Q: The target is a two-component response regulator-like protein from a flowering plant, possibly just one domain. Its sequence is: MASSSSTSSSSSSSHNEERPHVLAVDDSPVDRMLVERLLTNAGCKALPTGARIVNCDGFAVTTAENGQTALEFLGQHTTTNRDLKVHLIITDYSMPGMTGYELLKRIKESPDLKDIPVVIASSENIPARIEKCLEEGAAEFIPKPLQQSDVNKLKCHMTKFIKPHEWEK

The starting minibinder is: QEEEEEREQMELYLEVMEYLLEYMKEQTSDPKIQRIIDRTYNQIKEMRENKDFNEEDVEKYASIVDALYKIVQQ

Backbone model:
């Protein structure tokens, strides 16, 4: 059985409405701002060897200081059909109160939120934590600090939200 | 290669810290806190200008800036 669907799509209709939107959850102000800068500027680097990348490839980024604030934001913007749909959540693991693992569980248990990819970022790469997060449905576990090379991984996880549906009866 | 990406990352960290310190200075009127913010900012700026920093420096100052931010926002 060989089902290969190669889709080549030219998006000429999307403008500001379809910019990928990341929710970044971290109790460290420095780390939160770092993630915001990396993702907001994702298409703005002008390296000598790189293709010319412009701001239009950057992400919209919302930050939250803790898991509870993140859940409140998600509940308001997913349920009320606001213009700020979240396409990916990246969260620190070690946060006071609600850990990134607990936040992941809450997201995956919610019918309205479970399809949003969740990435765990951590300064501690403990194998048992990695395994539990992946088993609970995390899209990936990335070592902190996030680097520019990690941005492409995030884009790949968001593709399933942006990909046109090909299944129809 | 990877060393270049690590140095670029450390420079971004330091830039973020400078930005947050400037923001914090506007959010507090406590002169003791303002002096600590100014001192921290100047130390970070000097490290960047002299290119005299390593991962340990970045981690140390990130912890200081995080602590100051939480104090100012309380």
């Amino acid at each position: 059985m060989a089902s290969s669907s190669s889709t080549s799509s030219s998006s000429s209709s999307s403008h500001n409405e379809e910019r990928p939107h990341v929710l970044a959850v971290d109790d460290s102000p420095v780390d939160r701002m770092l993630v915001e800068r990396l993702l907001t500027n994702a298409g703005c680097k002008a390296l000598p060897t790189g293709a010319r990348i412009v701001n239009c490839d950057g992400f919209a980024v919302t930050t939250a200081e803790n898991g509870q604030t993140a859940l409140e934001f998600l509940g308001q913007h997913t349920t009320t059909n606001r213009d700020l749909k979240v396409h990916l959540i990246i969260t620190d693991y070690s946060m006071p109160g609600m850990t990134g693992y607990e936040l992941l569980k809450r997201i995956k248990e919610s019918p309205d939120l479970k399809d949003i990819p969740v990435v765990i970022a951590s300064s501690e790469n403990i194998p048992a934590r990695i395994e539990k997060c992946l088993e609970e449905g995390a899209a990936e576990f990335i070592p902190k600090p996030l680097q520019q090379s990690d941005v492409n991984k995030l884009k790949c996880h968001m593709t399933k939200f942006i990909k046109p549906h090909e299944w129809e009866k | 290669q990877e060393e270049e990406e690590e140095r670029e990352q450390m420079e971004l960290y330091l830039e973020v810290m400078e930005y947050l310190l400037e923001y914090m200075k506007e959010q507090t009127s406590d002169p003791k806190i303002q002096r600590i913010i100014d001192r921290t900012y100047n130390q970070i700026k000097e490290m960047r200008e002299n290119k005299d920093f390593n991962e340990e420096d970045v981690e140390k100052y990130a912890s200081i800036v995080d602590a100051l931010y939480k104090i100012v926002q309380q």

Where do they meet?

A: Binder helices 1 and 3 cover a target helix bearing Pro29, Val30, Met33 and Leu34, with polar Asp27, Ser28, Asp31 and Arg37 nearby. Helix 1 also reaches target Pro145 to Ser149. All structures and outcomes here are computed, and none comes from an experiment.

Q: Each candidate alters the parent sequence, the best binder so far. What do L12N, V65A, D66P and Y69F do?

A: Leu12 touches target Leu34, Val65 meets Val30, Tyr69 meets Pro29, and Asp66 hydrogen-bonds to Ser28 and the Val30 backbone. Computed binding goes down sharply, with no reliable placement. Proline cannot replace those bonds and may distort helix 3, though any substitution could contribute.

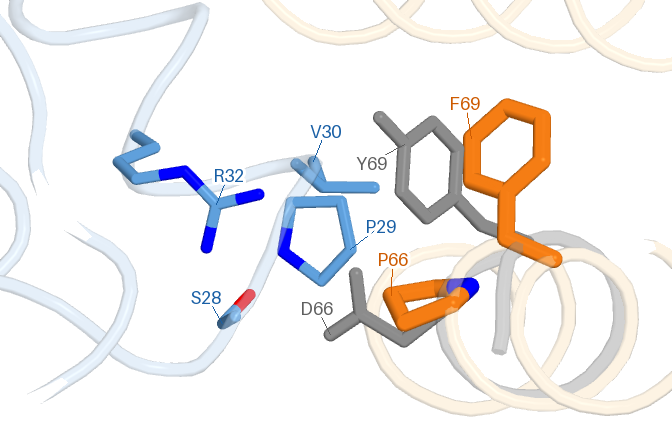
D66P and Y69F overlaid on the parent pose near Ser28, Pro29 and Val30, with old side chains gray, new ones orange and target residues blue. Here and below, any dashes link polar atoms that lie close in one sampled model; a bond that most other predictions lack is treated as absent in the text.

Q: What about Y13R, Y69K and K70R?

A: Tyr13 lies against target Val30, Leu34 and Pro145 and hydrogen-bonds to Asp31. Tyr69 covers Pro29, and Lys70 grazes Asp27. The candidate ranks far lower. Its position is uncertain, so the cause is unclear.

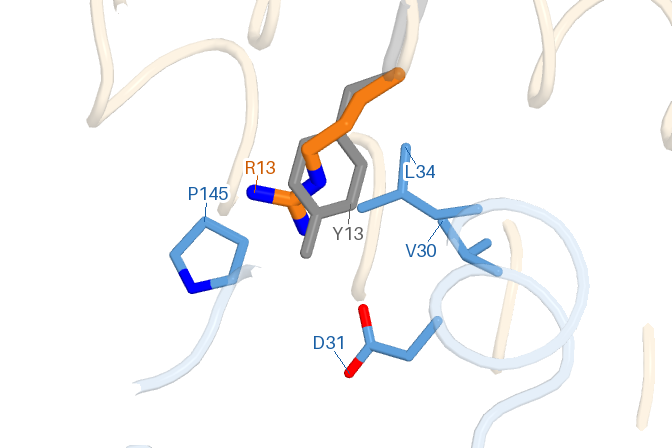
Y13R overlaid on the parent pose near target Val30, Asp31, Leu34 and Pro145.

Q: And Y19V with L20F?

A: Tyr19 touches target Met33, while Leu20 nestles against Pro29, Val30 and Met33. The pair is predicted to be very damaging. No dependable pose emerges; phenylalanine may fit leucine's space poorly.

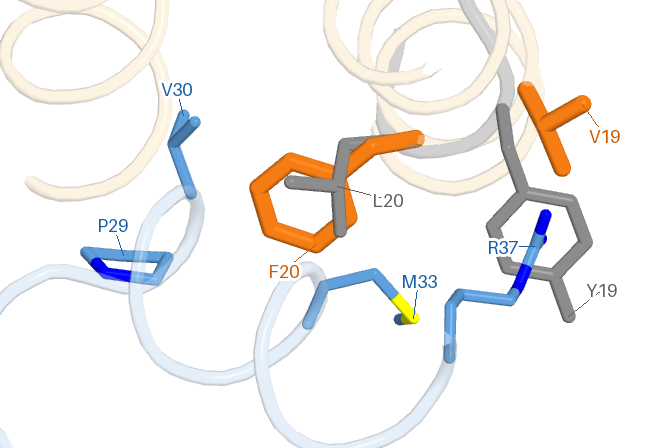
L20F and Y19V overlaid on the parent pose near target Pro29, Val30 and Met33.

Q: How do E8D, Q9E, L12A and D66G fare?

A: Glu8 has no lasting contact. Gln9 touches target Pro145 and Gln147 and hydrogen-bonds to the Leu146 backbone; Leu12 meets Leu34, and Asp66 holds Ser28 and Val30. The predicted effect is strongly negative. The binder finds no settled position, perhaps because alanine and glycine remove interface side chains.

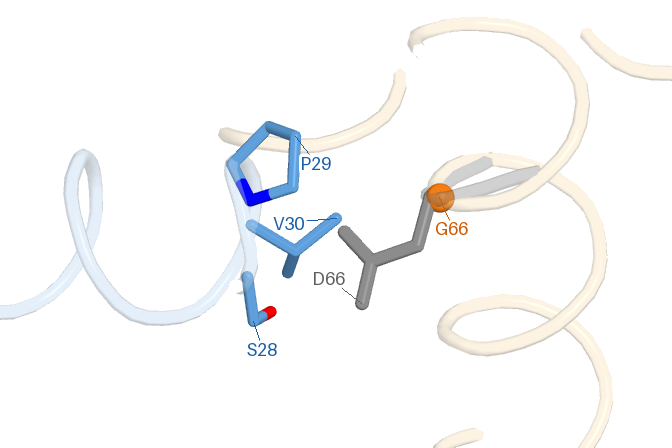
D66G overlaid on the parent pose near target Ser28, Pro29 and Val30.

Q: What follows from E6S, Q9L and Y19E?

A: Glu6 makes no steady contact, Gln9 bonds to target Leu146, and Tyr19 rests on Met33. Computed binding goes up, making this the parent sequence. Leu9 loses the hydrogen bond but adds target Leu34 and Leu38, while Glu19 keeps Met33 and forms a salt bridge with Arg37. Either gain could outweigh binder Glu5 losing some contacts.

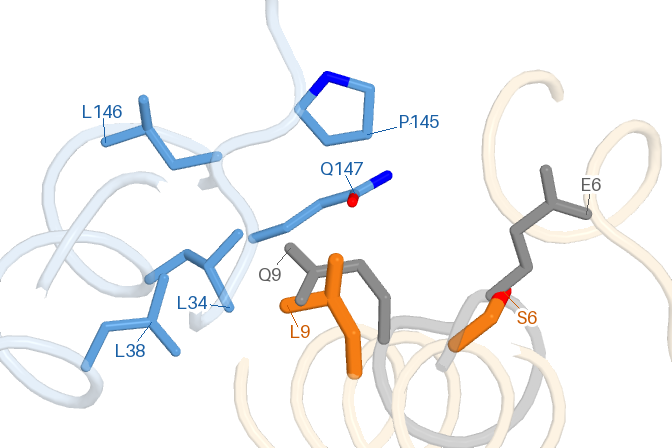
Q9L and E6S with target Leu34, Leu38, Pro145 and Gln147.

Q: What about L12F and E19P on that parent?

A: Leu12 now touches target Leu34, Arg37 and Leu38, and Glu19 pairs with Arg37. The candidate is expected to reduce affinity greatly. Its placement is unresolved, but proline removes the charge and probably disrupts helix 1.

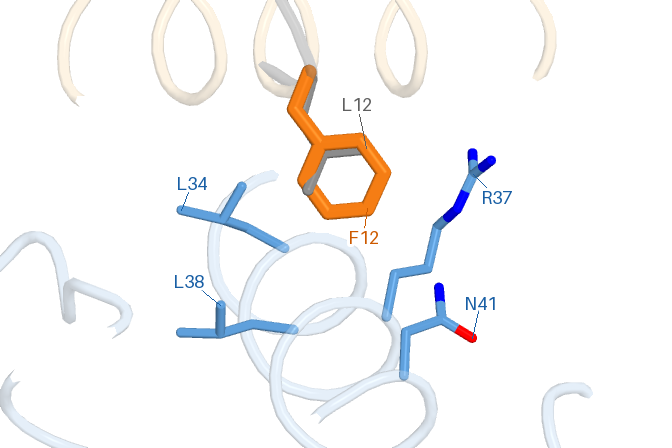
L12F with target Leu34, Arg37 and Leu38.

Q: And L20F, A62M and V65M?

A: Leu20 covers target Pro29, Val30 and Met33; Val65 touches Val30, which Ala62 only brushes. Computed binding falls steeply. Phe20 and Met65 keep those partners and Met62 meets Val30, Asp31 and Leu34, but binder Leu9 and Leu12 lose Leu34. The added bulk may prop the helices away.

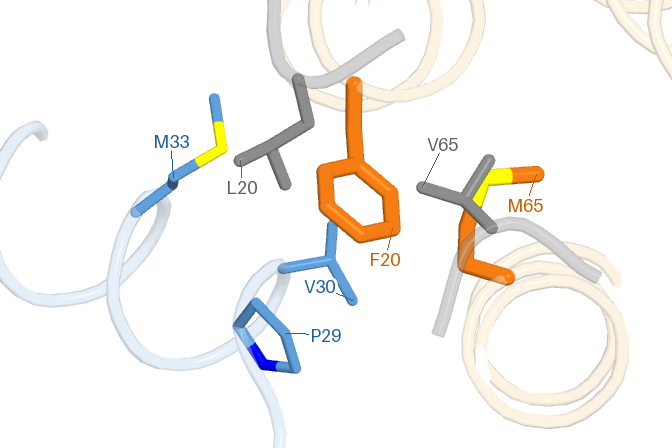
L20F and V65M with target Pro29, Val30 and Met33.

Q: Suppose L20F comes with E19Q and A62G?

A: Leu20 sits in the same nonpolar patch, Glu19 pairs with target Arg37, and Ala62 skims Val30. This ranks much lower. Gln19 only hydrogen-bonds to Arg37, though binder Glu15 gains a salt bridge there. Binder Met17 and Val65 lose Val30 and Asp66 loses its Ser28 bond, suggesting poorer seating.

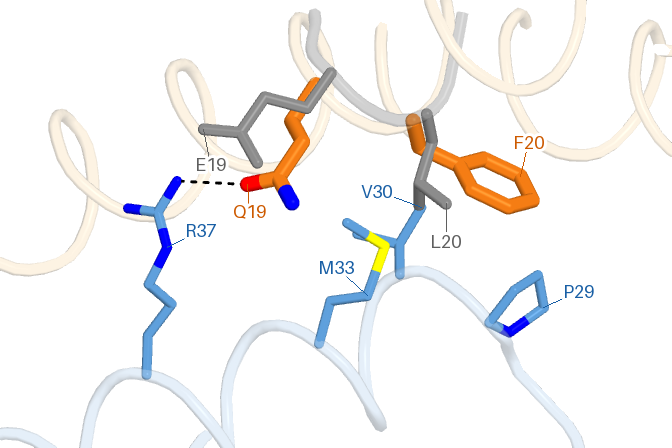
L20F and E19Q with target Pro29, Val30, Met33 and Arg37.

Q: What do Q1S, Y13R, I37A and R48Y do?

A: Binder Gln1, Ile37 and Arg48 have no stable target contacts; Tyr13 meets target Val30, Asp31, Leu34 and Pro145. The set is expected to enhance affinity and becomes the parent sequence. Arg13 retains only Leu34 and Pro145, and the others stay off the interface, so contacts do not explain the gain. Y13R's earlier setback evidently depends on its context.

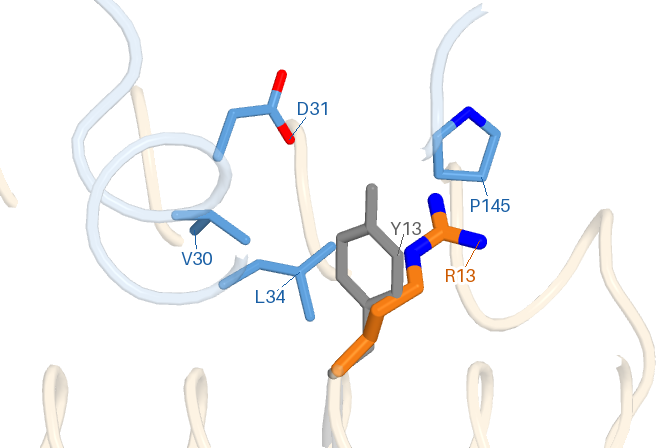
Y13R with target Val30, Asp31, Leu34 and Pro145.

Q: How about L9N, R13L, L20F and D66Y?

A: Leu9 and Arg13 both touch target Leu34 and Pro145, Leu20 covers Pro29, Val30 and Met33, and Asp66 bonds to Ser28 and Val30. The predicted effect is severely negative, without a trustworthy pose. Aromatic bulk at binder positions 20 and 66 may contribute.

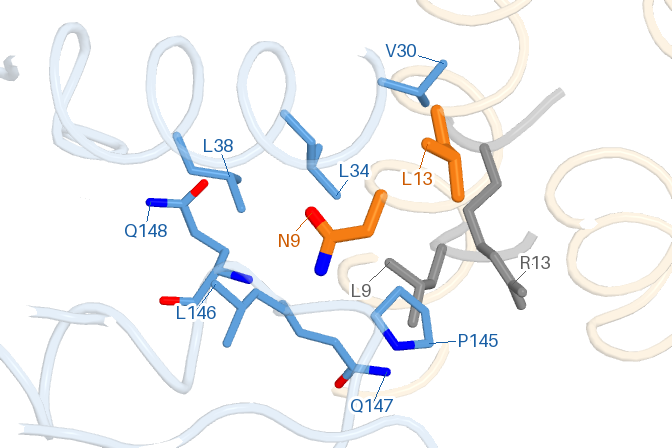
L9N and R13L with target Leu34, Leu38, Pro145 and Gln147.

Q: And E19D with L20Y?

A: Glu19 touches target Met33 and Arg37, beside Leu20 on Pro29, Val30 and Met33. Computed binding drops a long way. Asp19 keeps the salt bridge but loses Met33, and Tyr20 keeps leucine's partners. The binder shifts, perhaps to accommodate the ring or the shorter acid, and its Glu5 loses hydrogen bonds.

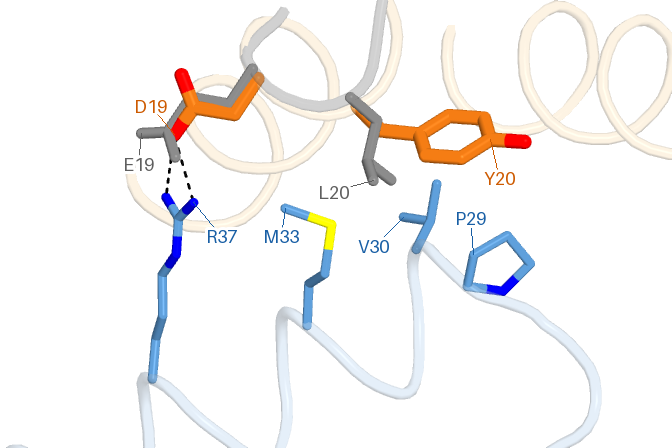
L20Y and E19D with target Pro29, Val30, Met33 and Arg37.

Q: What happens with E5D and K70R?

A: Glu5 hydrogen-bonds to the backbone of target Gln148 and Ser149, and Lys70 forms a salt bridge with Asp27. The pair is predicted to be tolerated, ranking about level, so the parent stays. Asp5 loses contact, while Arg70 keeps the bridge and adds a bond to the Asp27 backbone. These effects may cancel, or both may be minor.

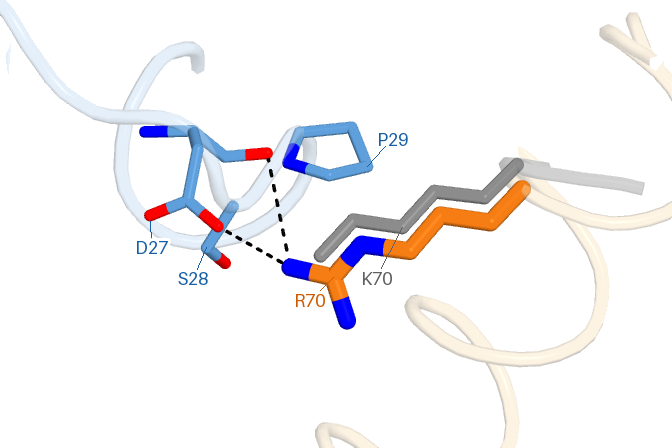
K70R with target Asp27, Ser28 and Pro29.

Q: What of E5W, L9Y, E19D and L20Y?

A: Glu5 holds target Gln148 and Ser149, and Leu9 touches Leu34, Leu38, Pro145 and Gln147. Glu19 and Leu20 share Met33. The candidate ranks far lower. Trp5 meets Gln147, Tyr9 bonds to Leu146 but loses Leu34 and Pro145, and Asp19 still pairs with Arg37. The pose moves and binder Asp66 leaves Ser28, possibly because the rings demand room.

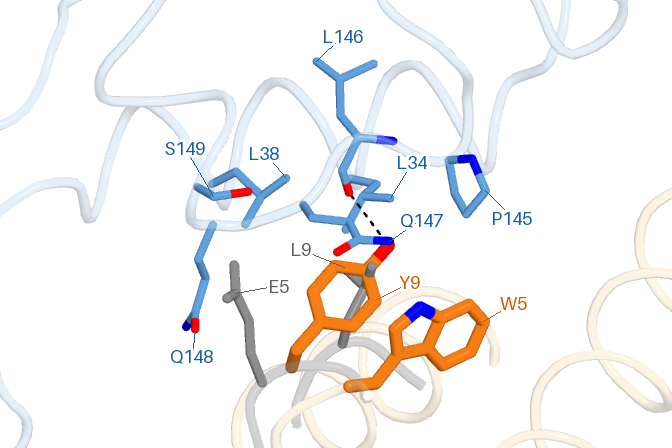
L9Y and E5W with target Leu34, Leu38 and Pro145 through Ser149.

Q: And R13M with L20F?

A: Arg13 lies along target Leu34 and Pro145, and Leu20 along Pro29, Val30 and Met33. This is predicted to be highly damaging, with no clear placement. A ring at position 20 is again suspect, though never tested alone.

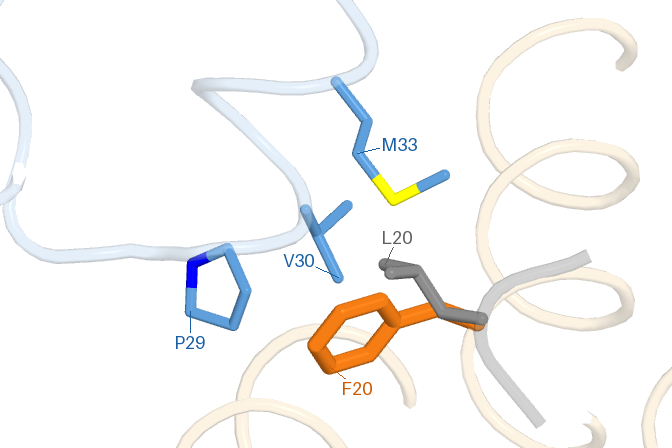
L20F with target Pro29, Val30 and Met33.

Q: What do L9T and V16I do?

A: Leu9 spans target Leu34, Leu38, Pro145 and Gln147, and Val16 touches Val30 and Met33. The pair is predicted to be advantageous and is kept. Thr9 gives up Leu38 but hydrogen-bonds to Gln147, Ile16 additionally reaches Leu34 and Arg37, and binder Arg13 gains a salt bridge with Asp31. Fuller packing and better polar pairing may both help.

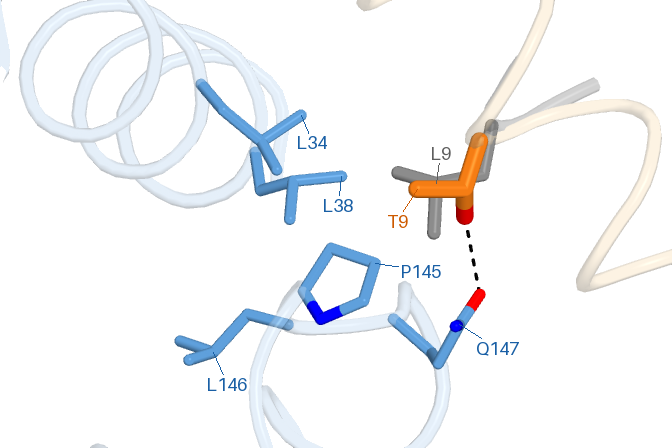
L9T with target Leu34, Leu38, Pro145 and Gln147.

Q: Which design ranks highest overall?

A: That one, far above the start and with a confidently predicted interface. It carries Q1S, E6S, Q9T, Y13R, V16I, Y19E, I37A and R48Y: SEEEESRETMELRLEIMEELLEYMKEQTSDPKIQRIADRTYNQIKEMYENKDFNEEDVEKYASIVDALYKIVQQ

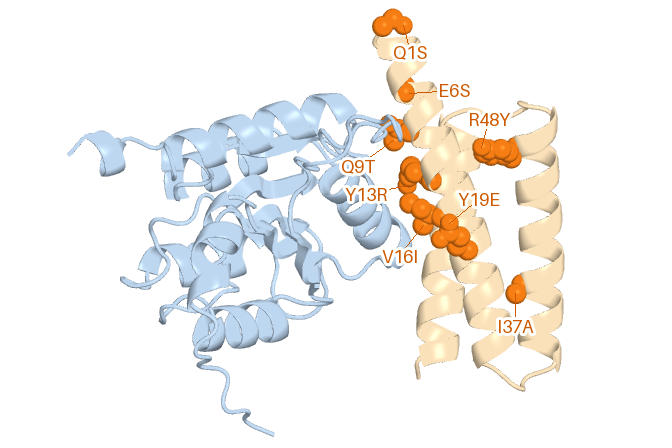
The final complex, with the target pale blue, the binder pale orange and side chains differing from the start as orange spheres.

Q: What does this target want from a binder?

A: The predictions favor aliphatic side chains, binder Leu12, Ile16, Met17, Leu20 and Val65, over the patch formed by target Pro29, Val30, Met33 and Leu34, with Tyr69 against Pro29. Around it they favor complementary charges: binder Arg13 for Asp31, Glu19 for Arg37, and lysine or arginine at 70 for Asp27. Binder Asp66 supplies hydrogen bonds to Ser28 and Val30, and Thr9 to Gln147, while Glu5 appears less critical.

They disfavor aromatic rings at binder position 20, replacing Leu12 or Asp66, and prolines within the contacting helices. Because substitutions always come in groups, these preferences remain inferences.